Mutating a nanobody against an antibiotic biosynthesis monooxygenase

The site on this gammaproteobacterial antibiotic biosynthesis monooxygenase mixes oily and charged side chains across helices, strands and a loop. A binder must cover nonpolar surface while giving any polar group it buries a partner to replace water. Every structure and binding outcome here is computed, and none is measured.

Target: MAIGMIARIKIQEGKNDEFEAVFKKLEAAVAENEDGCNFYSCHRTEDPNVYVVLEQYKDGDAMAAHGKSDHFRTFGREMGAFMDGRPDLEQLTSIS

Starting nanobody: QVQLQESGGGLVQAGGSLRLSCAASGNIRYIFEFGWYRQAPGKERELVAGIDAYRGTDYADSVKGRFTISRDNAKNTVYLQMNSLKPEDTAVYYCAVSSSISGFKEEEYEYWGQGTQVTVSS

The two are predicted to dock like this:
Amino acid sequence: MAIGMIARIKIQEGKNDEFEAVFKKLEAAVAENEDGCNFYSCHRTEDPNVYVVLEQYKDGDAMAAHGKSDHFRTFGREMGAFMDGRPDLEQLTSIS
Amino acid sequence: QVQLQESGGGLVQAGGSLRLSCAASGNIRYIFEFGWYRQAPGKERELVAGIDAYRGTDYADSVKGRFTISRDNAKNTVYLQMNSLKPEDTAVYYCAVSSSISGFKEEEYEYWGQGTQVTVSS
């Protein structure tokens, strides 16, 4: 069963360009290196300080591999400088 | 501020089992990683097991196959199931949390419990 994830990320005021630049690198690295990730895409919301990442993994092993990957840890640490707190994460189960 | 409360430590015979619990409260929105660390007398503190928000885990080589970390996000609680205990596992066990994606690096851990003593007799 595929596992969905919604990550809601609050950023520090005025840090949008910096956050988006790092996130684009992370998106590219996920697309290149994670065969078990079906999609991984960051979106702006109506609140300029809040982004939503839509994610889906083919199974729990693929999701755990994402969290432990070098690219996630590297870019996650880099973008953390622009975040206001930790992401709010909601795990979902696919109906398919 | 995050408050951490460990429980489940004690005295146990070699080969026995213990289950440690650590309940987190306060500003829990900042928790990404939970870690269990231990410190034996005269030794440096070391990572035993860690678990992140994607449920990725890591274990010290000395405990692999014997210890299992898990987390209950509804209760903001992390557990350490310790099986096949050895005298070498005797230590004070600390629960710790990080808001960072650190890969369980001790220097990134911001809040620590008081520790719970685990003593394994032969």
């Amino acid at each position: 069963m595929a596992i969905g994830m919604i990550a809601r990320i609050k950023i520090q005021e005025g840090k949008n360009d910096e956050f988006e630049a790092v996130f684009k690198k992370l998106e590219a690295a996920v697309a290149e290196n994670e065969d078990g990730c079906n999609f991984y895409s960051c979106h702006r919301t109506e609140d300029p300080n809040v982004y939503v990442v839509l994610e889906q993994y083919k199974d729990g092993d693929a999701m755990a591999a994402h969290g432990k990957s070098d690219h996630f840890r590297t870019f996650g640490r880099e973008m953390g400088a622009f975040m206001d707190g930790r992401p709010d994460l909601e795990q979902l189960t696919s109906i398919s | 501020q995050v408050q951490l409360q460990e429980s489940g430590g004690g005295l146990v015979q070699a080969g026995g089992s213990l289950r440690l619990s650590c309940a987190a409260s306060g500003n829990i929105r900042y928790i990404f990683e939970f870690g269990w660390y231990r410190q034996a007398p005269g030794k440096e503190r070391e990572l035993v097991a860690g678990i992140d928000a994607y449920r990725g885990t890591d274990y010290a080589d000395s405990v692999k196959g014997r210890f299992t970390i898990s987390r209950d996000n509804a209760k903001n609680t992390v557990y350490l199931q310790m099986n096949s205990l050895k005298p070498e596992d005797t230590a004070v066990y600390y629960c710790a949390v990080s808001s960072s994606i650190s890969g369980f690096k001790e220097e990134e851990y911001e809040y620590w419990g008081q520790g719970t003593q685990v003593t394994v007799s032969s």

Numbering is sequential along each chain, without an antibody scheme. All mutations are in the nanobody, and each trial builds on the best design so far, called the baseline.

Trial 1. In p.Arg55Leu/p.Ser99Asp, the outgoing CDR2 arginine hydrogen-bonds to target Gln91, and the CDR3 serine grazes target Arg86. Predicted binding is essentially unchanged, so the baseline stays. Leu55 rests against target Met63, and Asp99 makes a backbone hydrogen bond with target Arg86. Gains and losses may cancel.

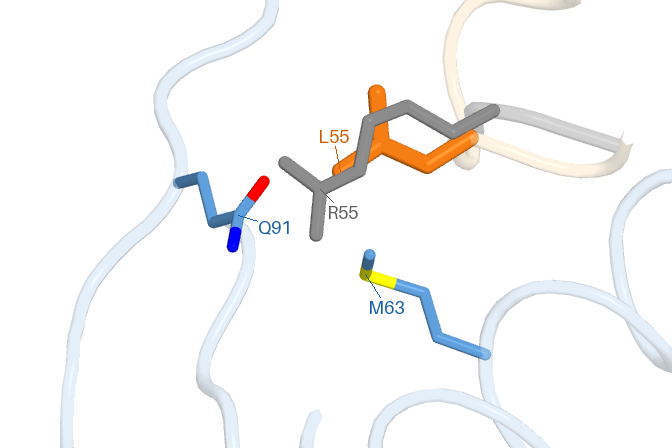
Position 55 in p.Arg55Leu, with the old side chain gray, the new one orange, and target Met63 and Gln91 blue. Dashes in these pictures mark polar contacts in a single prediction; the text counts only contacts that most of the models share.

Trial 2. The mutations are p.Ile28Lys/p.Phe32His/p.Tyr54Gly/p.Gly103Tyr. Ile28 and Gly103 skim target Arg86 and Arg73, respectively, and Phe32 contacts target Phe72. Tyr54 nestles among target Met5, Tyr57, Met63, His66, Gly67 and Phe72, hydrogen-bonding to target Glu55. The set is predicted to impair binding severely. No reliable pose emerges. Emptying the tyrosine's pocket is a plausible cause, though the other changes may contribute.

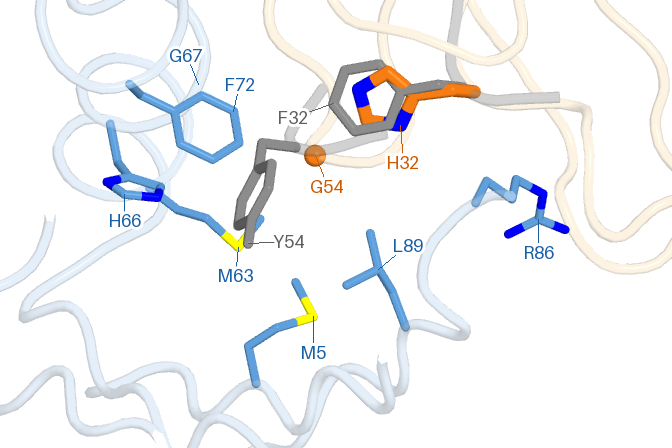
The p.Tyr54Gly/p.Phe32His sites overlaid on the baseline pose, with target Met5, Met63, His66 and Phe72.

Trial 3. Next comes p.Tyr30Pro/p.Ile31Pro/p.Arg55Leu/p.Ser99Asp. In CDR1, Tyr30 lies against target Gly85 and Ile31 makes a backbone hydrogen bond with target Arg86; Arg55 and Ser99 begin as in trial 1. This combination is predicted to improve binding and becomes the baseline. Leu55 again meets target Met63, while Asp99 now forms a salt bridge with target Arg86, which binder Arg29 also engages more closely. The prolines hardly contact the target, yet they alone distinguish this variant from trial 1, so they may help by shaping the loop.

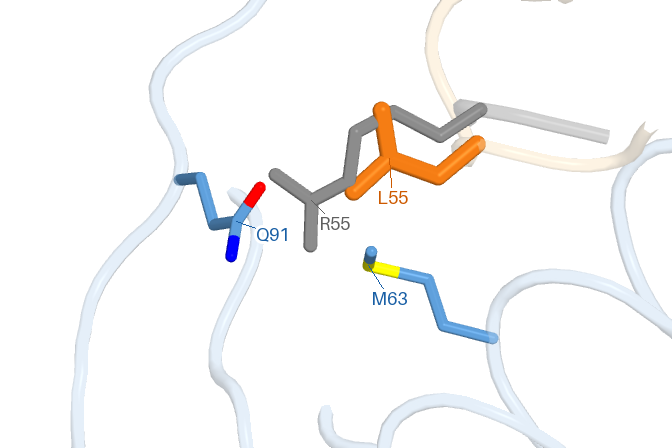
The p.Arg55Leu site beside target Met63 and Gln91.

Trial 4. With p.Glu33Asp/p.Phe34Tyr/p.Leu55Gly/p.Asp99Ser, two residues without steady target contacts change, along with the leucine on target Met63 and the aspartate paired with target Arg86. Affinity is expected to be reduced, and the baseline holds. Gly55 only brushes target Ala64, and Ser99 touches target Arg86 without a salt bridge. These losses may outweigh gains elsewhere, including a bridge from binder Asp52 to target Arg73.

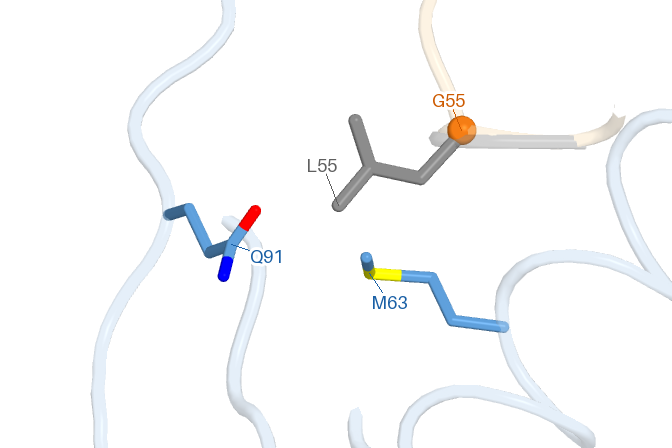
The p.Leu55Gly site with target Met63 and Gln91.

Trial 5. The pair p.Asp52Tyr/p.Asp99Gln replaces a CDR2 aspartate lightly touching target Gly67, Lys68 and Arg73, and the one bridging to target Arg86. It is expected to reduce affinity sharply. The complex has no dependable pose. Removing two acids from a basic surface could explain this, as could the ring's bulk.

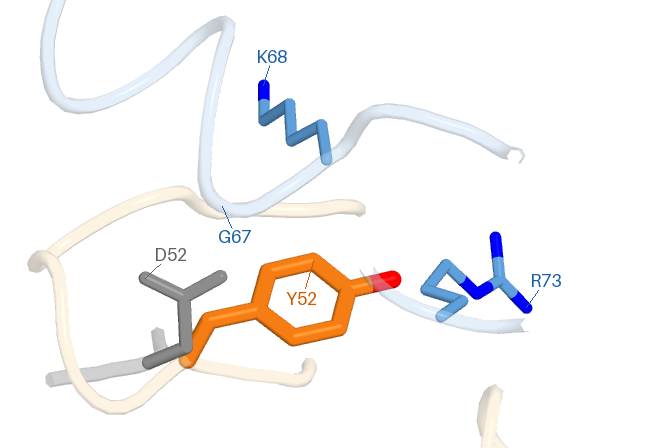
Target Gly67, Lys68 and Arg73 around p.Asp52Tyr.

Trial 6. Before p.Pro30Phe/p.Leu55Arg/p.Asp99Thr/p.Lys105Arg, Pro30 grazes target Arg86, Leu55 contacts target Met63, Asp99 holds its salt bridge, and Lys105 has no regular partner. Together the mutations are predicted to impair binding and are dropped. Phe30 reaches target Leu89 and Arg55 regains target Gln91, but Thr99 cannot form the bridge, and Arg105 sits near target Arg77. Poorer charge matching is a likely cost.

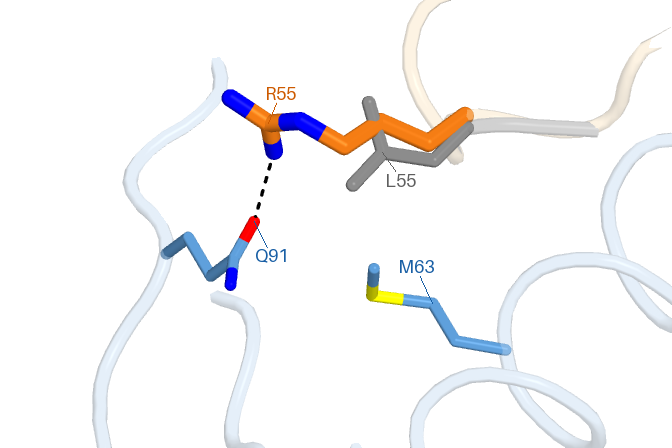
The p.Leu55Arg site next to target Met63 and Gln91.

Trial 7. In p.Asp52Trp/p.Gly103Glu, both original residues lightly touch target Arg73, with Asp52 also near target Gly67 and Lys68. A large reduction in affinity is expected. No trustworthy pose results. As in trial 5, position 52 may lack room for a ring, although losing glycine's flexibility could also matter.

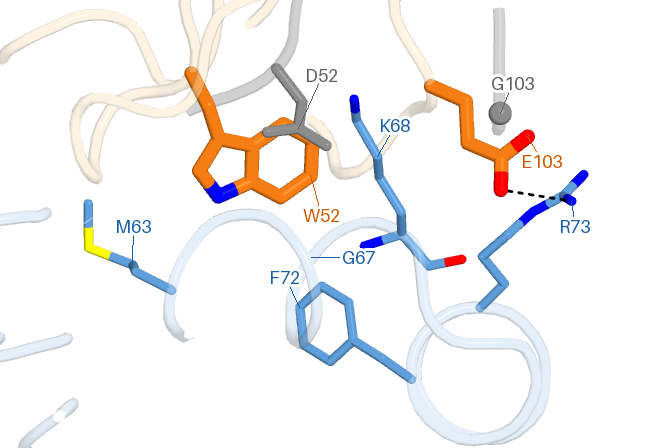
The p.Asp52Trp/p.Gly103Glu sites with target Gly67, Lys68 and Arg73.

Trial 8. For p.Arg29Leu/p.Glu33Asp, the outgoing arginine contacts target Asp88 and hydrogen-bonds with target Arg86, bringing positive charges together; Glu33 has no steady contact. The pair is expected to enhance affinity and is carried forward. Leu29 keeps a backbone hydrogen bond with target Arg86 and lies against target Asp88, while Asp33 stays unengaged. Binder Phe32 moves from target Phe72 and Leu89 to Arg86 and Pro87. Relief of repulsion is a reasonable, though unisolated, explanation.

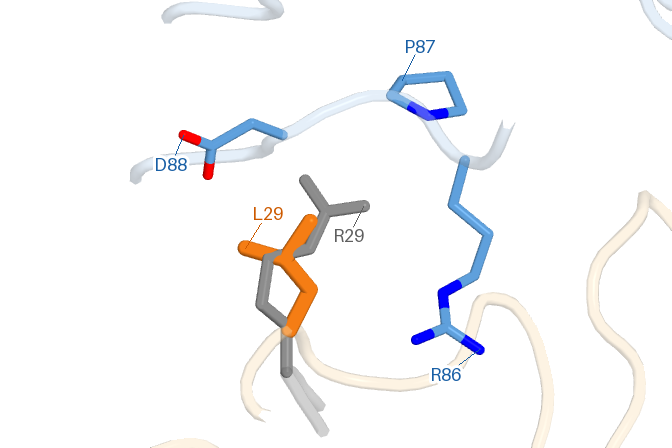
The p.Arg29Leu site against target Arg86, Pro87 and Asp88.

Trial 9. The set p.Tyr54Phe/p.Thr57Ile/p.Ile101Val/p.Ser102Arg alters the pocket tyrosine and a threonine with a backbone hydrogen bond to target Lys68. Ile101 covers target Phe72, Arg73 and Gly76, and both it and Ser102 make backbone hydrogen bonds with target Arg77. The changes are predicted to impair binding greatly, leaving no credible pose. Phenylalanine lacks the hydroxyl for target Glu55, valine covers less surface, and arginine adds charge near target Arg77; any could contribute.

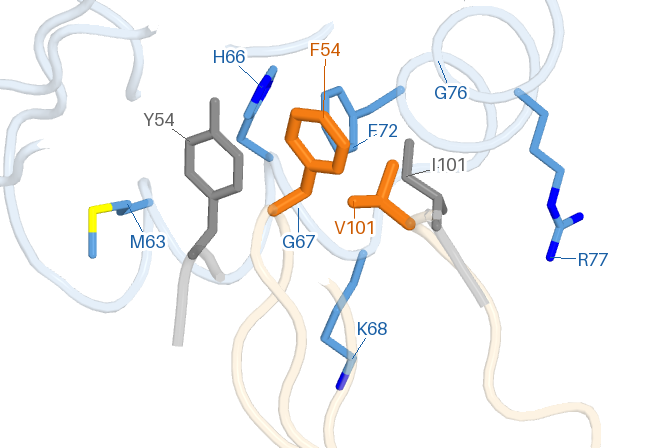
The p.Tyr54Phe/p.Ile101Val sites overlaid on the baseline pose, with target Met63, His66, Phe72 and Arg77.

Trial 10. In CDR3, p.Glu108Tyr/p.Glu110Asp replaces one glutamate that skims target Arg77 and another with no steady contact. The variant is predicted to improve binding and takes over as baseline. Tyr108 lies against target Arg77, Asp110 remains unengaged, and binder Phe32 trades target Arg86 for Leu89. An aromatic face suits arginine's flat, charged end, which may account for the gain.

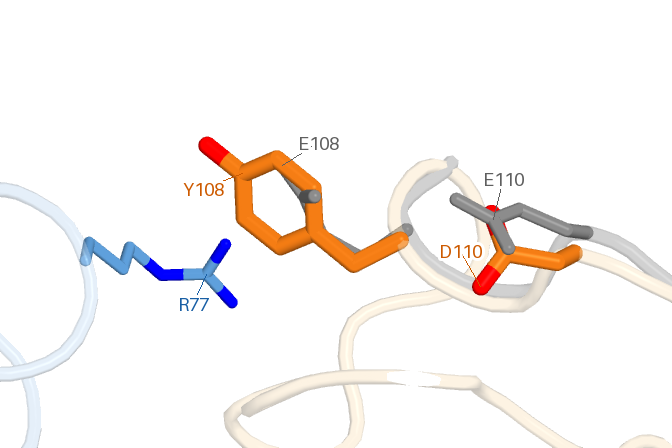
The p.Glu108Tyr/p.Glu110Asp sites with target Arg77.

Trial 11. Ahead of p.Pro31Leu/p.Phe32Tyr/p.Phe104Tyr/p.Tyr108Arg, Pro31 and Phe104 graze target Arg86 and Arg73, respectively, Phe32 covers target Pro87 and Leu89, and Tyr108 contacts target Arg77. Expected affinity is strongly reduced. Leu31 reaches target Pro87 and Tyr32 hydrogen-bonds to target Arg86, but Tyr104 and Arg108 find no lasting partner. The new contacts apparently cannot replace the earlier aromatic packing.

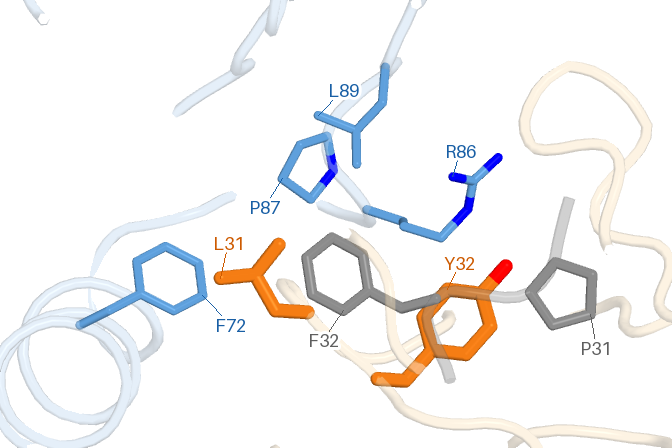
The p.Phe32Tyr/p.Pro31Leu sites with target Phe72, Arg86, Pro87 and Leu89.

Trial 12. With p.Leu29Arg/p.Tyr108Glu, the leucine on target Arg86 and Asp88 and the tyrosine on target Arg77 revert to their starting identities. This is predicted to impair binding substantially. Glu108 forms a salt bridge with target Arg77, but Arg29 retains only its backbone hydrogen bond, and binder Asp99 loses its bridge to target Arg86. The new ion pair seems a poor exchange for these losses.

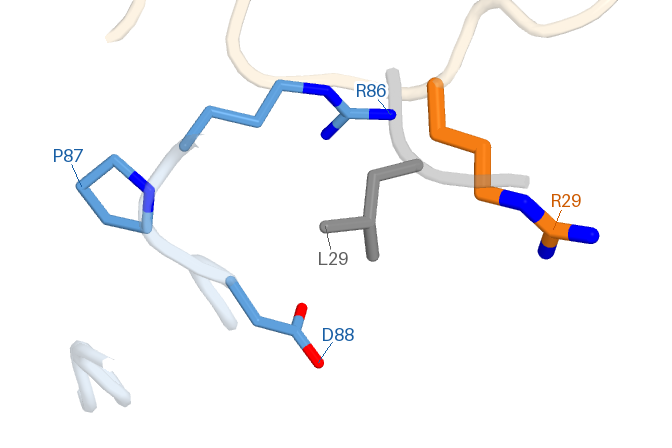
Target Arg86, Pro87 and Asp88 beside p.Leu29Arg.

Trial 13. The pair p.Tyr54Glu/p.Ile101Tyr changes the residue bonded to target Glu55 and the one covering target Phe72, Arg73 and Gly76. It is expected to reduce affinity drastically, and no pose is convincing. Glutamate would bring an acid beside another in a largely nonpolar pocket, while tyrosine may crowd the helix.

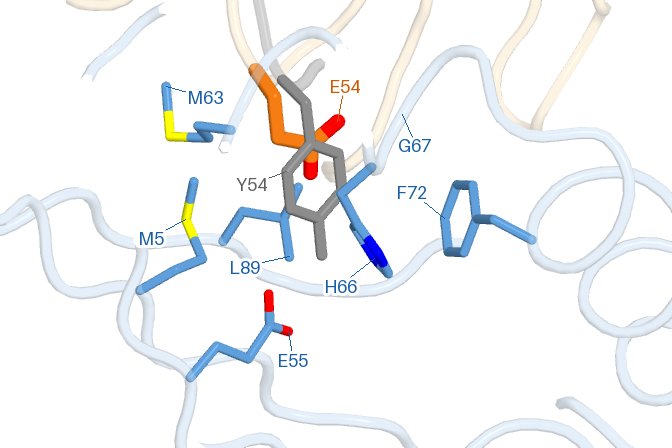
The p.Tyr54Glu site overlaid on the baseline pose, with target Met5, Glu55, Met63 and Phe72.

Trial 14. In p.Leu29Asn/p.Pro30Trp/p.Ile101Gly/p.Tyr108Glu, the first two residues start with backbone hydrogen bonds to target Arg86, Ile101 lies on the helix, and Tyr108 meets target Arg77. The set is predicted to impair binding heavily. The pose shifts: Trp30 contacts target Met83, Arg86 and Pro87, and binder Pro31 occupies the patch Ile101 covered. Binder Phe32 and Leu55 lose their packing, and Glu108 is unengaged, suggesting that the rearrangement costs more than it gains.

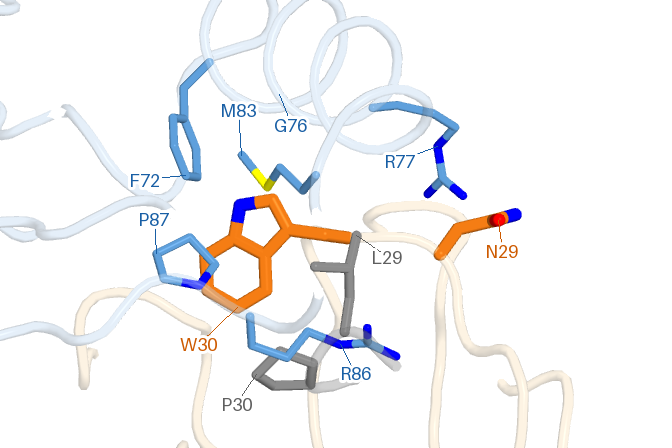
The p.Pro30Trp/p.Leu29Asn sites, with the old binder overlaid on the new pose, near target Arg77, Met83, Arg86 and Pro87.

Trial 15. For p.Ala53Trp/p.Tyr108Thr, the alanine lightly touches target Met5 and Leu89, and the tyrosine rests on target Arg77. A steep reduction in affinity is expected. With no reliable pose, the cause is uncertain: tryptophan may not fit beside binder Tyr54, and threonine offers no aromatic face.

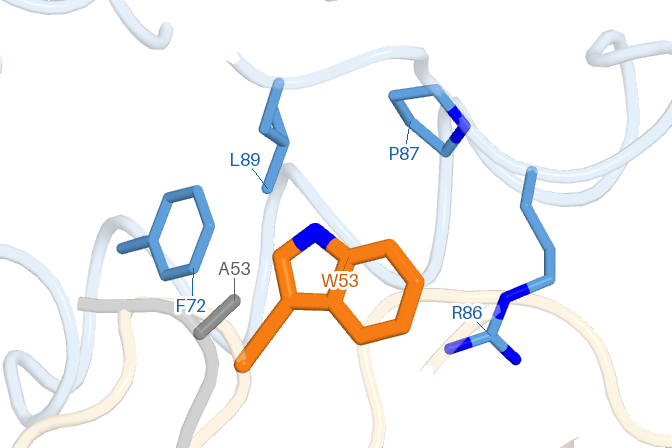
The p.Ala53Trp site with target Phe72, Arg86, Pro87 and Leu89.

Trial 16. The mutations p.Pro30Glu/p.Tyr108Trp replace the proline backbone-bonded to target Arg86 and the tyrosine against target Arg77. They are predicted to impair binding severely. No dependable pose is found, so contacts cannot explain the result. A looser CDR1 or an oversized ring could be responsible.

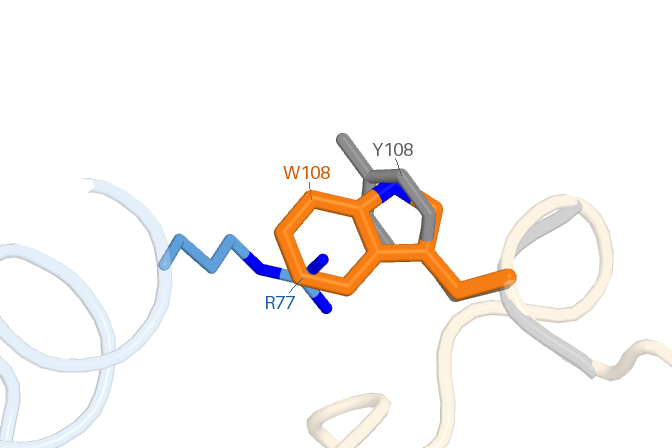
The p.Tyr108Trp site overlaid on the baseline pose, with target Arg77.

The best design is that of trial 10, which accumulates the mutations of trials 3, 8 and 10. It has a confidently modelled interface and is predicted to bind far better than the start.

Final nanobody: QVQLQESGGGLVQAGGSLRLSCAASGNILPPFDFGWYRQAPGKERELVAGIDAYLGTDYADSVKGRFTISRDNAKNTVYLQMNSLKPEDTAVYYCAVSDSISGFKEEYYDYWGQGTQVTVSS

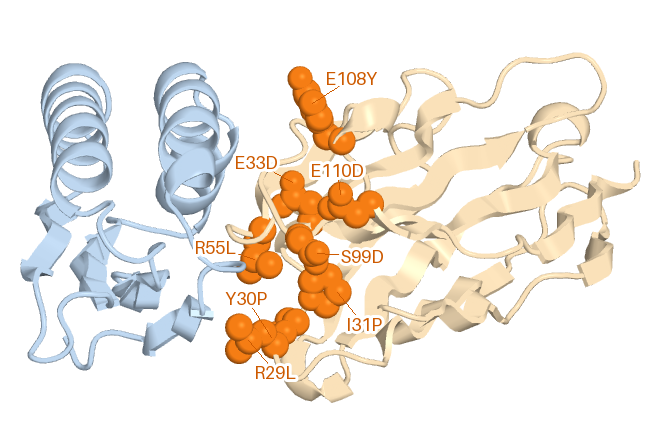
The final complex, with the target pale blue, the binder pale orange, and side chains differing from the start as orange spheres.

The predictions favor keeping binder Tyr54, with its ring in the pocket and its hydroxyl at target Glu55, and the medium-sized, nonpolar Ile101 on the target helix. Binder Leu55 covers target Met63, while Thr57 supplies a backbone bond with target Lys68. Around target Arg86, they favor an acid at binder position 99, an uncharged leucine at 29 and prolines at 30 and 31. Aromatic rings complete the interface, with binder Phe32 on target Pro87 and Leu89, and Tyr108 on target Arg77.

The same predictions argue against bulky rings at binder positions 52 and 53, added positive charge near the target's arginines, and replacing Tyr54, Ile101 or Tyr108. Because every trial changes several residues, these preferences for individual positions remain inferences.